# Shaping an antibody interface on a MoaD/ThiS family protein

The target is a MoaD/ThiS family protein from Pseudomonadota, possibly a single domain of it. Its site is largely helical, with small alanines among polar and charged side chains and an aromatic patch alongside.

Target sequence: MSGTIELRAFMGLTDVFKERQWTNPTFFPLDQEVTGAELMAQLDIPMARVEVIFINRLAIAADDAVIQPGDRVALVPPGVPGPHRYLLGFKNRKD

Starting antibody Fv: VH: EVQLVESGGGLVQPGGSLRLSCAASGFTSSVNVYHWVRQAPGKGLEWVARINANIGLIRYADSVKGRFTISADTSKNTAYLQMNSLRAEDTAVYYCARLEVRKAYSSNTLDYWGQGTLVTVSS VL: DIQMTQSPSSLSASVGDRVTITCRASQDLSEGGINYLAWYQQKPGKAPKLLIYWADDLESGVPSRFSGSGSGTDFTLTISSLQPEDFATYYCQQDYSTPVTFGQGTKVEIK

The predicted pose of the binder on its target:
Amino acid sequence: MSGTIELRAFMGLTDVFKERQWTNPTFFPLDQEVTGAELMAQLDIPMARVEVIFINRLAIAADDAVIQPGDRVALVPPGVPGPHRYLLGFKNRKD
Amino acid sequence: EVQLVESGGGLVQPGGSLRLSCAASGFTSSVNVYHWVRQAPGKGLEWVARINANIGLIRYADSVKGRFTISADTSKNTAYLQMNSLRAEDTAVYYCARLEVRKAYSSNTLDYWGQGTLVTVSS
Amino acid sequence: DIQMTQSPSSLSASVGDRVTITCRASQDLSEGGINYLAWYQQKPGKAPKLLIYWADDLESGVPSRFSGSGSGTDFTLTISSLQPEDFATYYCQQDYSTPVTFGQGTKVEIK
């Protein structure tokens, strides 16, 4: 959808959406490219609460992310299990 | 190149109202977070209000809650502060500030400031 | 609300002196490895200017003689070699939460 992103929150970040009476996922207005930091600023969510942003199912570290209008975006807090943590260096390699 | 210009200050009697404007120009970011900060003559800085116009999120200092209203018109790149029921202790220079985003977000950092506009509340 | 206390309230120093200003927060300002503390410089008749964000990151265009340090509740602004243009009042500010709060300011006089 041009001029928006599909935005989803995980874990404790769902409380932020709930407080704002947003559905999860929600469509959030976005009419130009933004960085992860710019998106978090627009959403008023501290960067420390988001470790990874999934963009169209690809995991990106939040401070490296670039989001376009029309993207499907998921916000992931620190500590959520998954292969993204190994690929992005958030987890100890000891198994 | 970026600029914030406050206007609308002046002399007003206690109980009166004023509306301040903060016109922004030269900003390339679509992040629309504004603050108002005031400084009474010879005193320190006091935060007044904040708006994130992207999501409509607003916060006020307790000292102004119920009397002041912050708003923004993003199509005009302008923030406003409507001040009602003014008191002598509201006398100050009022600064507008706007967030500029870095590699990580902090919405309460006051990156760019205008020149200020003086509000004097006196009989 | 988070109270911010600066020390000293004023100081006089000579050009070339090392100057330190301290700031104490009533609660921990850290989250995710970031300390949410900023420093501002204000010259008479002018708006404040951001010097340092996140306790120790220098804002673009700010001279390298300015530095910040500290973590948690205790923070320091250092001017390594005071210059005549550094005559100003300095404020710390927590940017952790609303209401946003400032220290009371430290006036630096060059003498």

The prefixes H: and L: mark the antibody's heavy and light chains, each numbered sequentially, and target residues have no prefix. Every structure and every shift in binding described here comes from computation, with no experimental check.

At the start, H:N52 hydrogen-bonds to the backbone of A41 and Q42, H:R50 forms a salt bridge with D44, and H:I55 rests against W22, F28 and L43. CDR-H1 and CDR-H3 cover neighbouring surface, while CDR-L1 reaches A48. Each round applies swaps to the baseline, the best design so far, and is judged against it.

## CDR-H2 and the target backbone

Round 1 makes H:N52→G + H:I55→T + H:L57→D, and computed binding falls sharply. The variant cannot be placed reliably on the target, so any explanation rests on the old contacts. Glycine lacks the amide that bonds to A41 and Q42, threonine brings a hydroxyl to the aromatic patch, and aspartate puts negative charge where leucine lay against D44. Any of these could contribute.

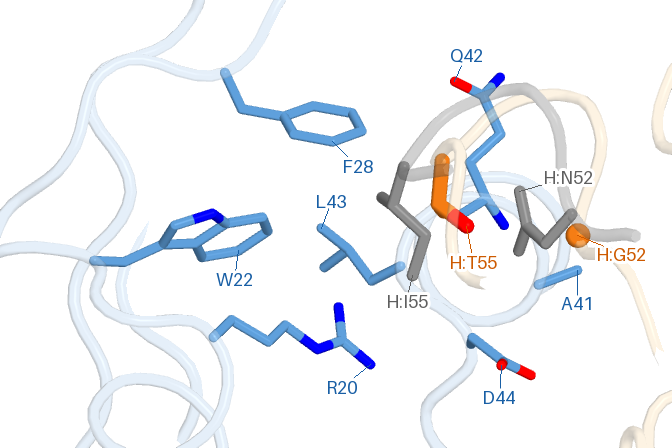
H:I55→T and H:N52→G are shown with R20, W22, F28 and A41 to D44, with old side chains gray, new ones orange and target residues blue. Throughout, dashed lines are the polar contacts of just the one model drawn; the text counts only contacts that most of the models share.

With H:V33→L + H:N52→S + L:E31→Q in round 2, the modelled interaction gets much weaker. No dependable pose emerges. Serine may be too short to reproduce the backbone bonds of H:N52, although the added bulk near A41 and the lost charge beside A48 cannot be ruled out.

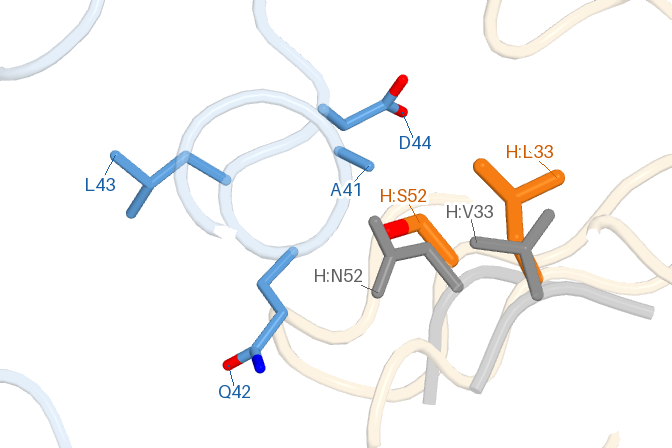
H:N52→S and H:V33→L appear beside A41, Q42, L43 and D44.

## The heavy-chain loops around A37 and A41

Round 3 tries H:V101→W + H:K103→M + H:A104→V + H:Y105→V, and computed binding drops steeply. In the baseline, H:V101 fits against A37 and E38, H:A104 meets M47, and H:Y105 lies across M40, A41, D44 and I45, with H:K103 at the rim. Tryptophan may crowd the helix while valine leaves the tyrosine's surface uncovered, but the new arrangement is too uncertain to tell.

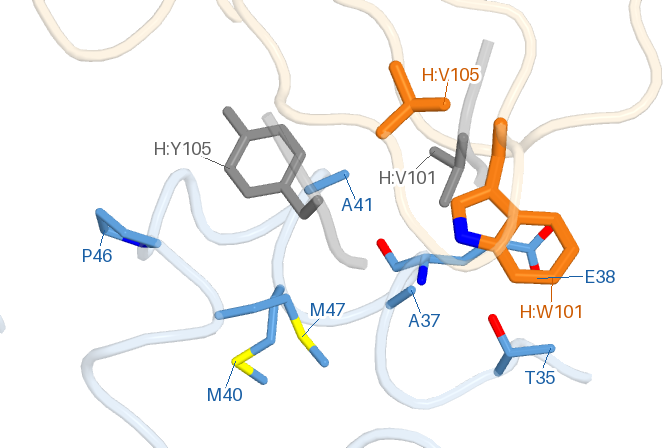
H:Y105→V and H:V101→W are laid onto the earlier pose, near A37, E38, M40, A41 and M47.

In round 4, H:V31→G + H:I55→V + H:K103→Y + L:Y36→V greatly weakens the modelled interaction. The first two swaps remove carbon from contacts with E38 and A41 and with the aromatic patch, while the others alter residues that only graze the target. Lost packing is a plausible cause, though there is no trustworthy pose to confirm it.

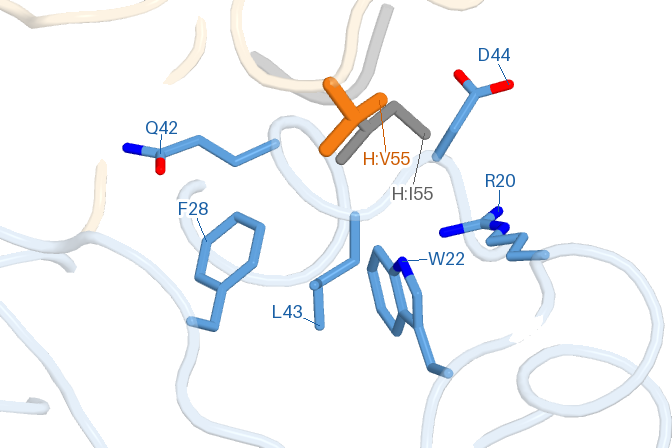
H:I55→V is superimposed on the earlier pose, among R20, W22, F28, Q42, L43 and D44.

Round 5 combines H:V31→H + H:V33→L + H:A104→S, and computed binding goes far down. The variant's placement is unresolved. Histidine is larger and more polar than the valine against E38 and A41, leucine adds bulk near A41, and serine offers a hydroxyl to nonpolar M47. This shallow surface may suit compact, nonpolar partners better.

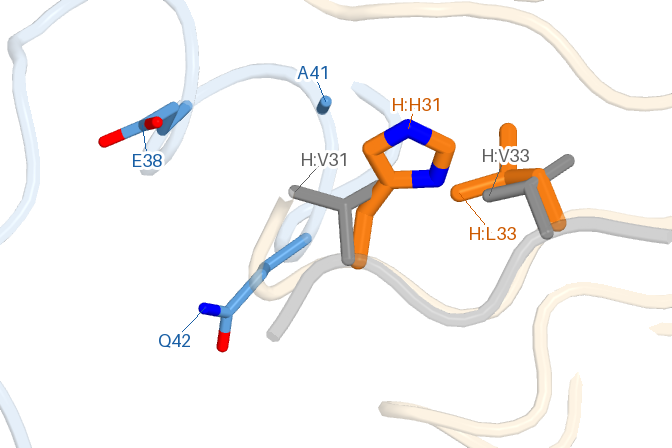
H:V31→H and H:V33→L are drawn with E38, A41 and Q42.

The swaps of round 6, H:S30→L + H:N54→G + H:L57→R + H:Y105→F, leave the modelled interaction far weaker. Leucine cannot make serine's side-chain hydrogen bond to Q42, glycine gives up packing on that same glutamine, and phenylalanine lacks the hydroxyl that bonds to D44. Arginine might seem a good partner for D44, but H:R50 already fills that role. No reliable pose helps to separate these effects.

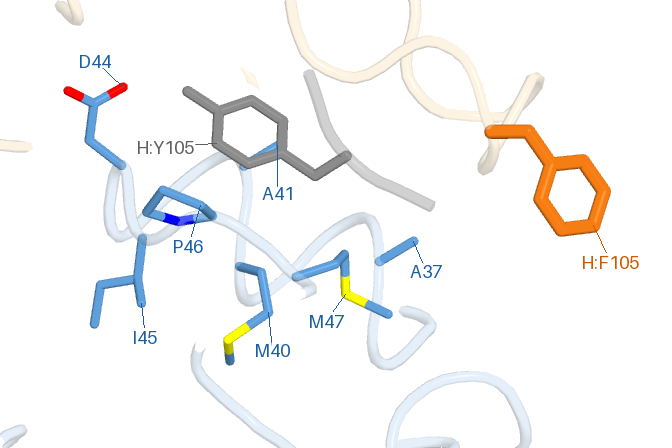
H:Y105→F is overlaid on the earlier pose, with A37, M40, A41 and D44 to M47.

Round 7 introduces H:R102→L + H:A104→V + H:Y105→E + L:G32→A, and computed binding declines heavily. H:R102 and L:G32 had only marginal contacts, so suspicion falls on replacing a ring beside D44 with a like charge, or on crowding M47 with valine. The binding geometry is uncertain, and the starting design remains the baseline.

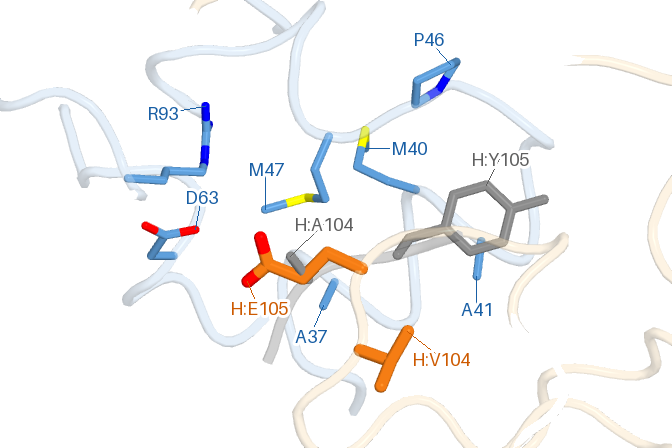
H:Y105→E and H:A104→V are shown with A37, M40, A41, P46, M47, D63 and R93.

## CDR-L1 at A48

Round 8 makes H:N32→Y + H:L99→I + L:E31→D + L:G32→V, and computed binding goes up. L:V32 now sits against A48, which glycine only brushed, while the shorter L:D31 has just light contact with A48 and R49. H:Y32 makes no lasting contact, and H:I99 skims A41 as leucine did.

Elsewhere, H:S30 gains a backbone hydrogen bond to Q42, H:A104 loses its packing on M47, and H:Y105 loses both its packing and its hydrogen bond with D44. Those particular contacts therefore appear dispensable. Valine covering the methyl group of A48 is a reasonable explanation for the gain, but no swap is isolated. All four enter the baseline.

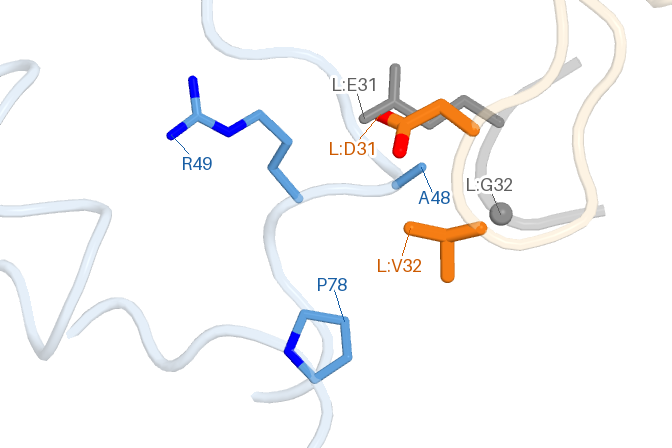
L:E31→D and L:G32→V appear with A48, R49 and P78.

## Q42 and the aromatic patch

In round 9, H:S30→T + H:N54→D + H:I55→L makes the modelled interaction much weaker. These conservative swaps yield no credible pose. Threonine adds a methyl where serine bonds to Q42, aspartate places a charge against that glutamine, and leucine shifts the branch point facing W22, F28 and L43. This region seems to depend on exact shape or charge.

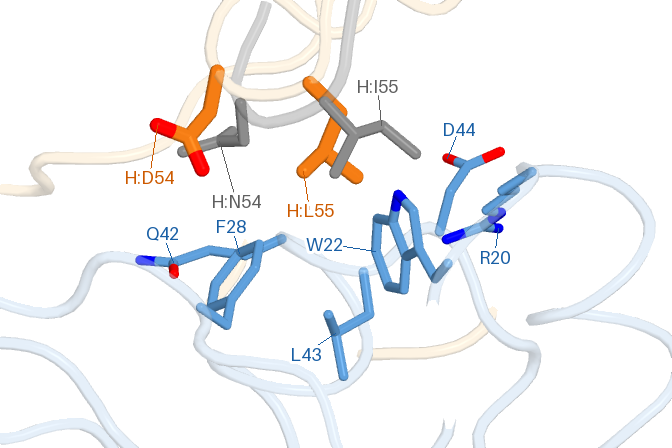
H:I55→L and H:N54→D are laid onto the earlier pose, beside R20, W22, F28 and Q42 to D44.

## CDR-H3 and the neighbouring light-chain loops

Round 10 tries H:N108→Q + H:T109→S + L:L29→I, and the modelled interaction gets stronger. The longer H:Q108 just reaches A41 and D44, whereas the other two positions have no steady contact before or after. So small a difference does not explain the gain, which may come from loop shape. The three swaps are carried forward.

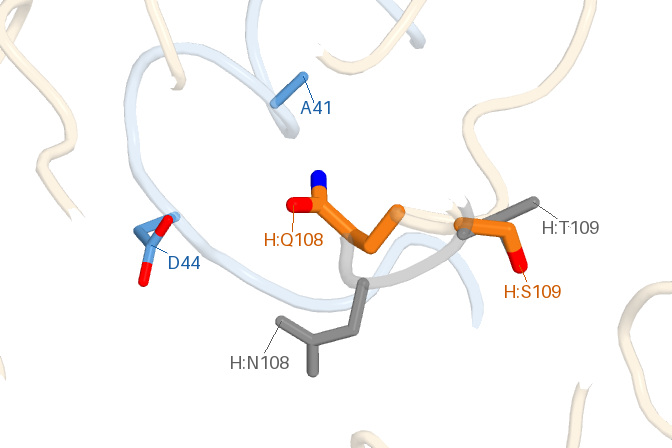
H:N108→Q and H:T109→S are drawn with A41 and D44.

With H:V101→L + H:K103→Y + H:Y105→W in round 11, computed binding falls a long way. In this baseline H:V101 still presses on A37 and E38, but H:K103 only skirts T35 and A37, and H:Y105 merely brushes A37. Every replacement is bulkier, which suggests crowding, although the variant has no dependable pose in which to check it.

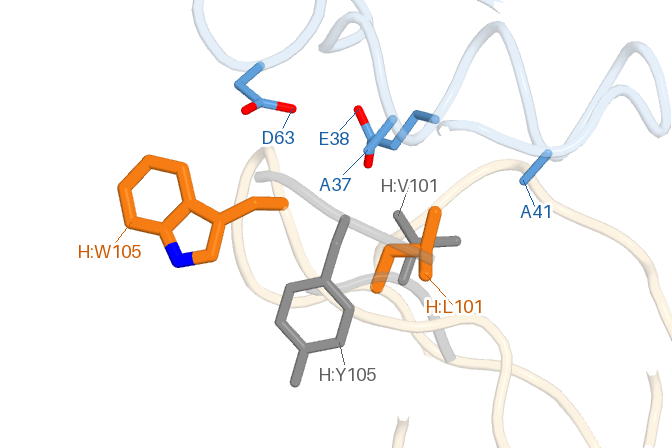
H:V101→L and H:Y105→W appear with A37, E38, A41 and D63.

Round 12 brings H:D111→A + L:I34→V + L:D57→S, and computed binding rises. Neither aspartate nor its replacement holds a steady target contact, and L:V34 touches A48 less than isoleucine did. The contacts do not account for the result. Removing two negative charges might ease the approach to a site bearing E38 and D44. This variant becomes the baseline.

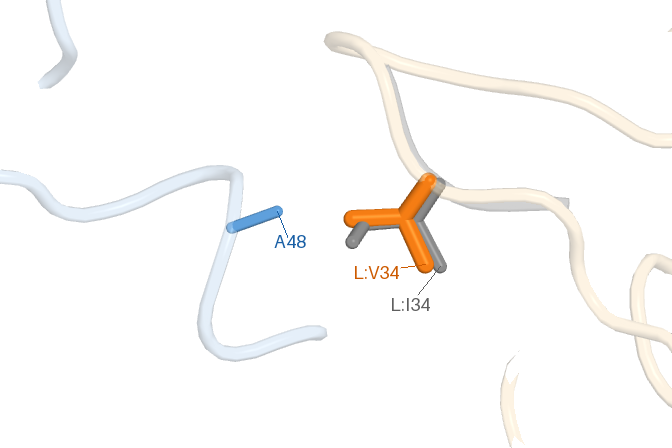
L:I34→V is shown next to A48.

## The heavy chain along A37 to M47

In round 13, H:T28→D + H:N52→L + H:Y105→V sends computed binding sharply down. H:N52 bonds to D44 in this baseline, as well as to the backbone of A41 and Q42. Leucine lies against Q42 and D44 but supplies none of those bonds, the likeliest loss given rounds 1 and 2. Meanwhile, H:D28 grazes acidic E38 instead of Q32, H:V105 keeps only a touch on A37, and H:S30 gains packing on Q32.

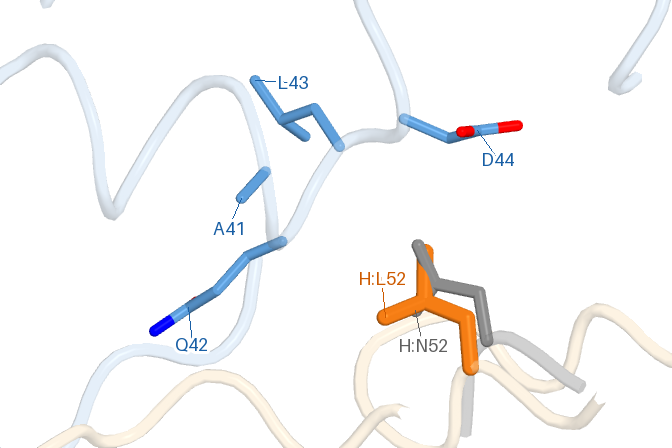
H:N52→L is drawn among A41, Q42, L43 and D44.

Round 14 applies H:N54→E + H:A104→I + H:Y105→W, and the modelled interaction weakens greatly. The larger side chains keep their predecessors' partners, Q42 for H:E54 and the rim around A37 and M47 for the others. However, H:S30 loses its backbone bond to Q42, H:V31 its packing on E38, and H:S106 its packing on A37. New packing elsewhere on D44, A41 and P46 apparently fails to compensate, so the added bulk may shift the whole fit.

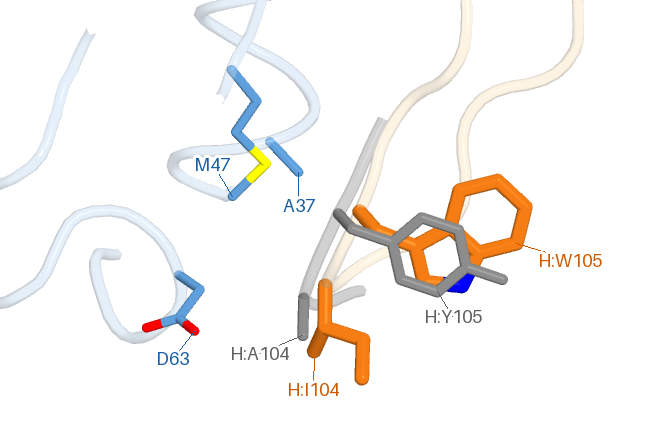
H:A104→I and H:Y105→W appear beside A37, M47 and D63.

## Where CDR-H3 and CDR-L1 meet the target

Round 15 makes H:S29→A + H:S106→P + L:D31→A, and computed binding drops markedly. L:D31 forms a salt bridge with R49 in this baseline, and alanine loses that link. Proline trades serine's contact with A37 for one with M47, where H:Y105 also settles, while H:A29 stays peripheral. Both the missing charge pair and a constrained CDR-H3 backbone are plausible causes.

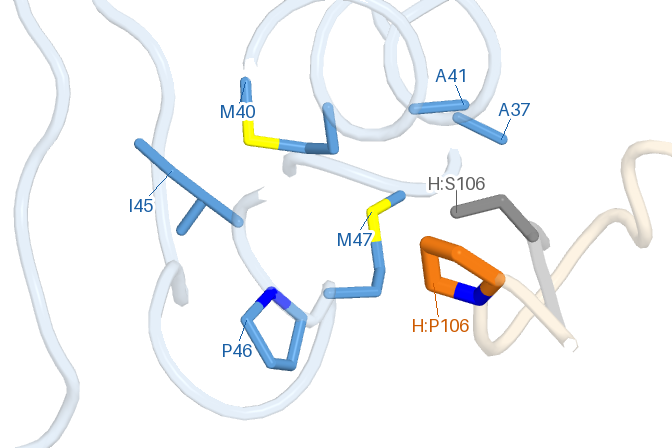
H:S106→P is shown with A37, M40, A41, I45, P46 and M47.

After H:S106→L + L:V32→W + L:V34→R in round 16, the modelled interaction is far weaker. Tryptophan keeps A48 and extends to P78, and H:N52 adds packing on D44, but H:L106 and L:R34 lose steady contact with the target. Leucine may not fit where serine met A37, and arginine may be repelled by R49. The baseline is unchanged.

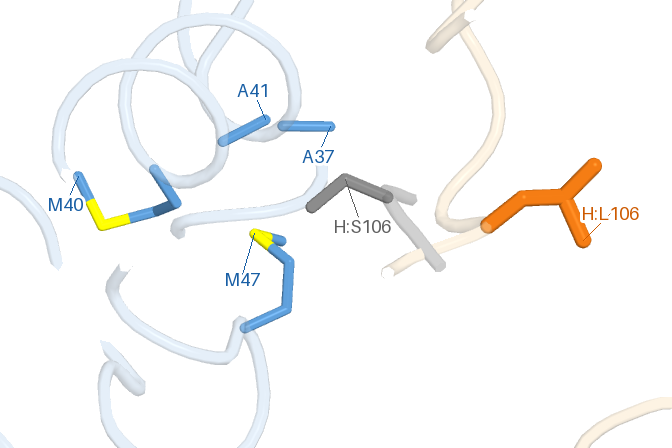
H:S106→L is drawn with A37, M40, A41 and M47.

## The interface as a whole

The best design is the one from round 12, whose computed binding is far above that of the start. It carries H:N32→Y + H:L99→I + H:N108→Q + H:T109→S + H:D111→A and L:L29→I + L:E31→D + L:G32→V + L:I34→V + L:D57→S.

Final antibody Fv: VH: EVQLVESGGGLVQPGGSLRLSCAASGFTSSVYVYHWVRQAPGKGLEWVARINANIGLIRYADSVKGRFTISADTSKNTAYLQMNSLRAEDTAVYYCARIEVRKAYSSQSLAYWGQGTLVTVSS VL: DIQMTQSPSSLSASVGDRVTITCRASQDISDVGVNYLAWYQQKPGKAPKLLIYWADSLESGVPSRFSGSGSGTDFTLTISSLQPEDFATYYCQQDYSTPVTFGQGTKVEIK

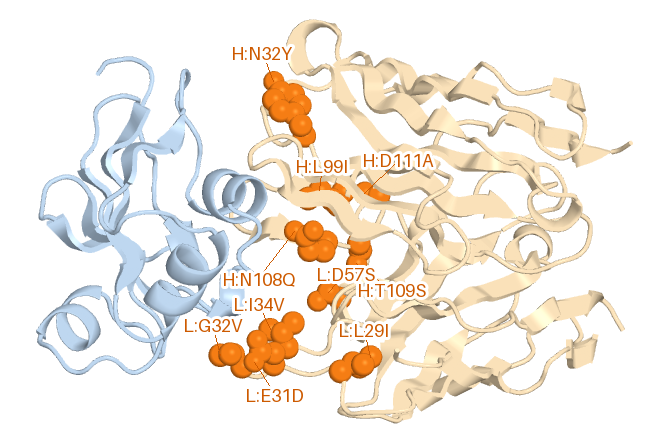
The whole final complex is shown with the target pale blue, the binder pale orange and side chains that differ from the start as orange spheres.

The predictions favor a precise polar grip on A41 to D44: an amide at H:N52 for the backbone and D44, a small hydroxyl at H:S30 and a neutral amide at H:N54 for Q42, and a positive charge at H:R50 for D44. Around it they favor aliphatic side chains, with H:I55 on the aromatic patch, H:L57 beside D44, and H:V31 and H:V101 on the helix. Small H:S106 suits A37, while L:V32 covers A48 and acidic L:D31 pairs with R49.

Because the swaps come in groups, each single-position preference is an inference. The predictions disfavor combinations that remove the H:N52 amide, reshape H:I55, replace H:Y105 or add bulk to CDR-H3 opposite A37. They favor keeping the heavy-chain core intact while making modest changes at the light-chain edge and at loop positions with little direct target contact.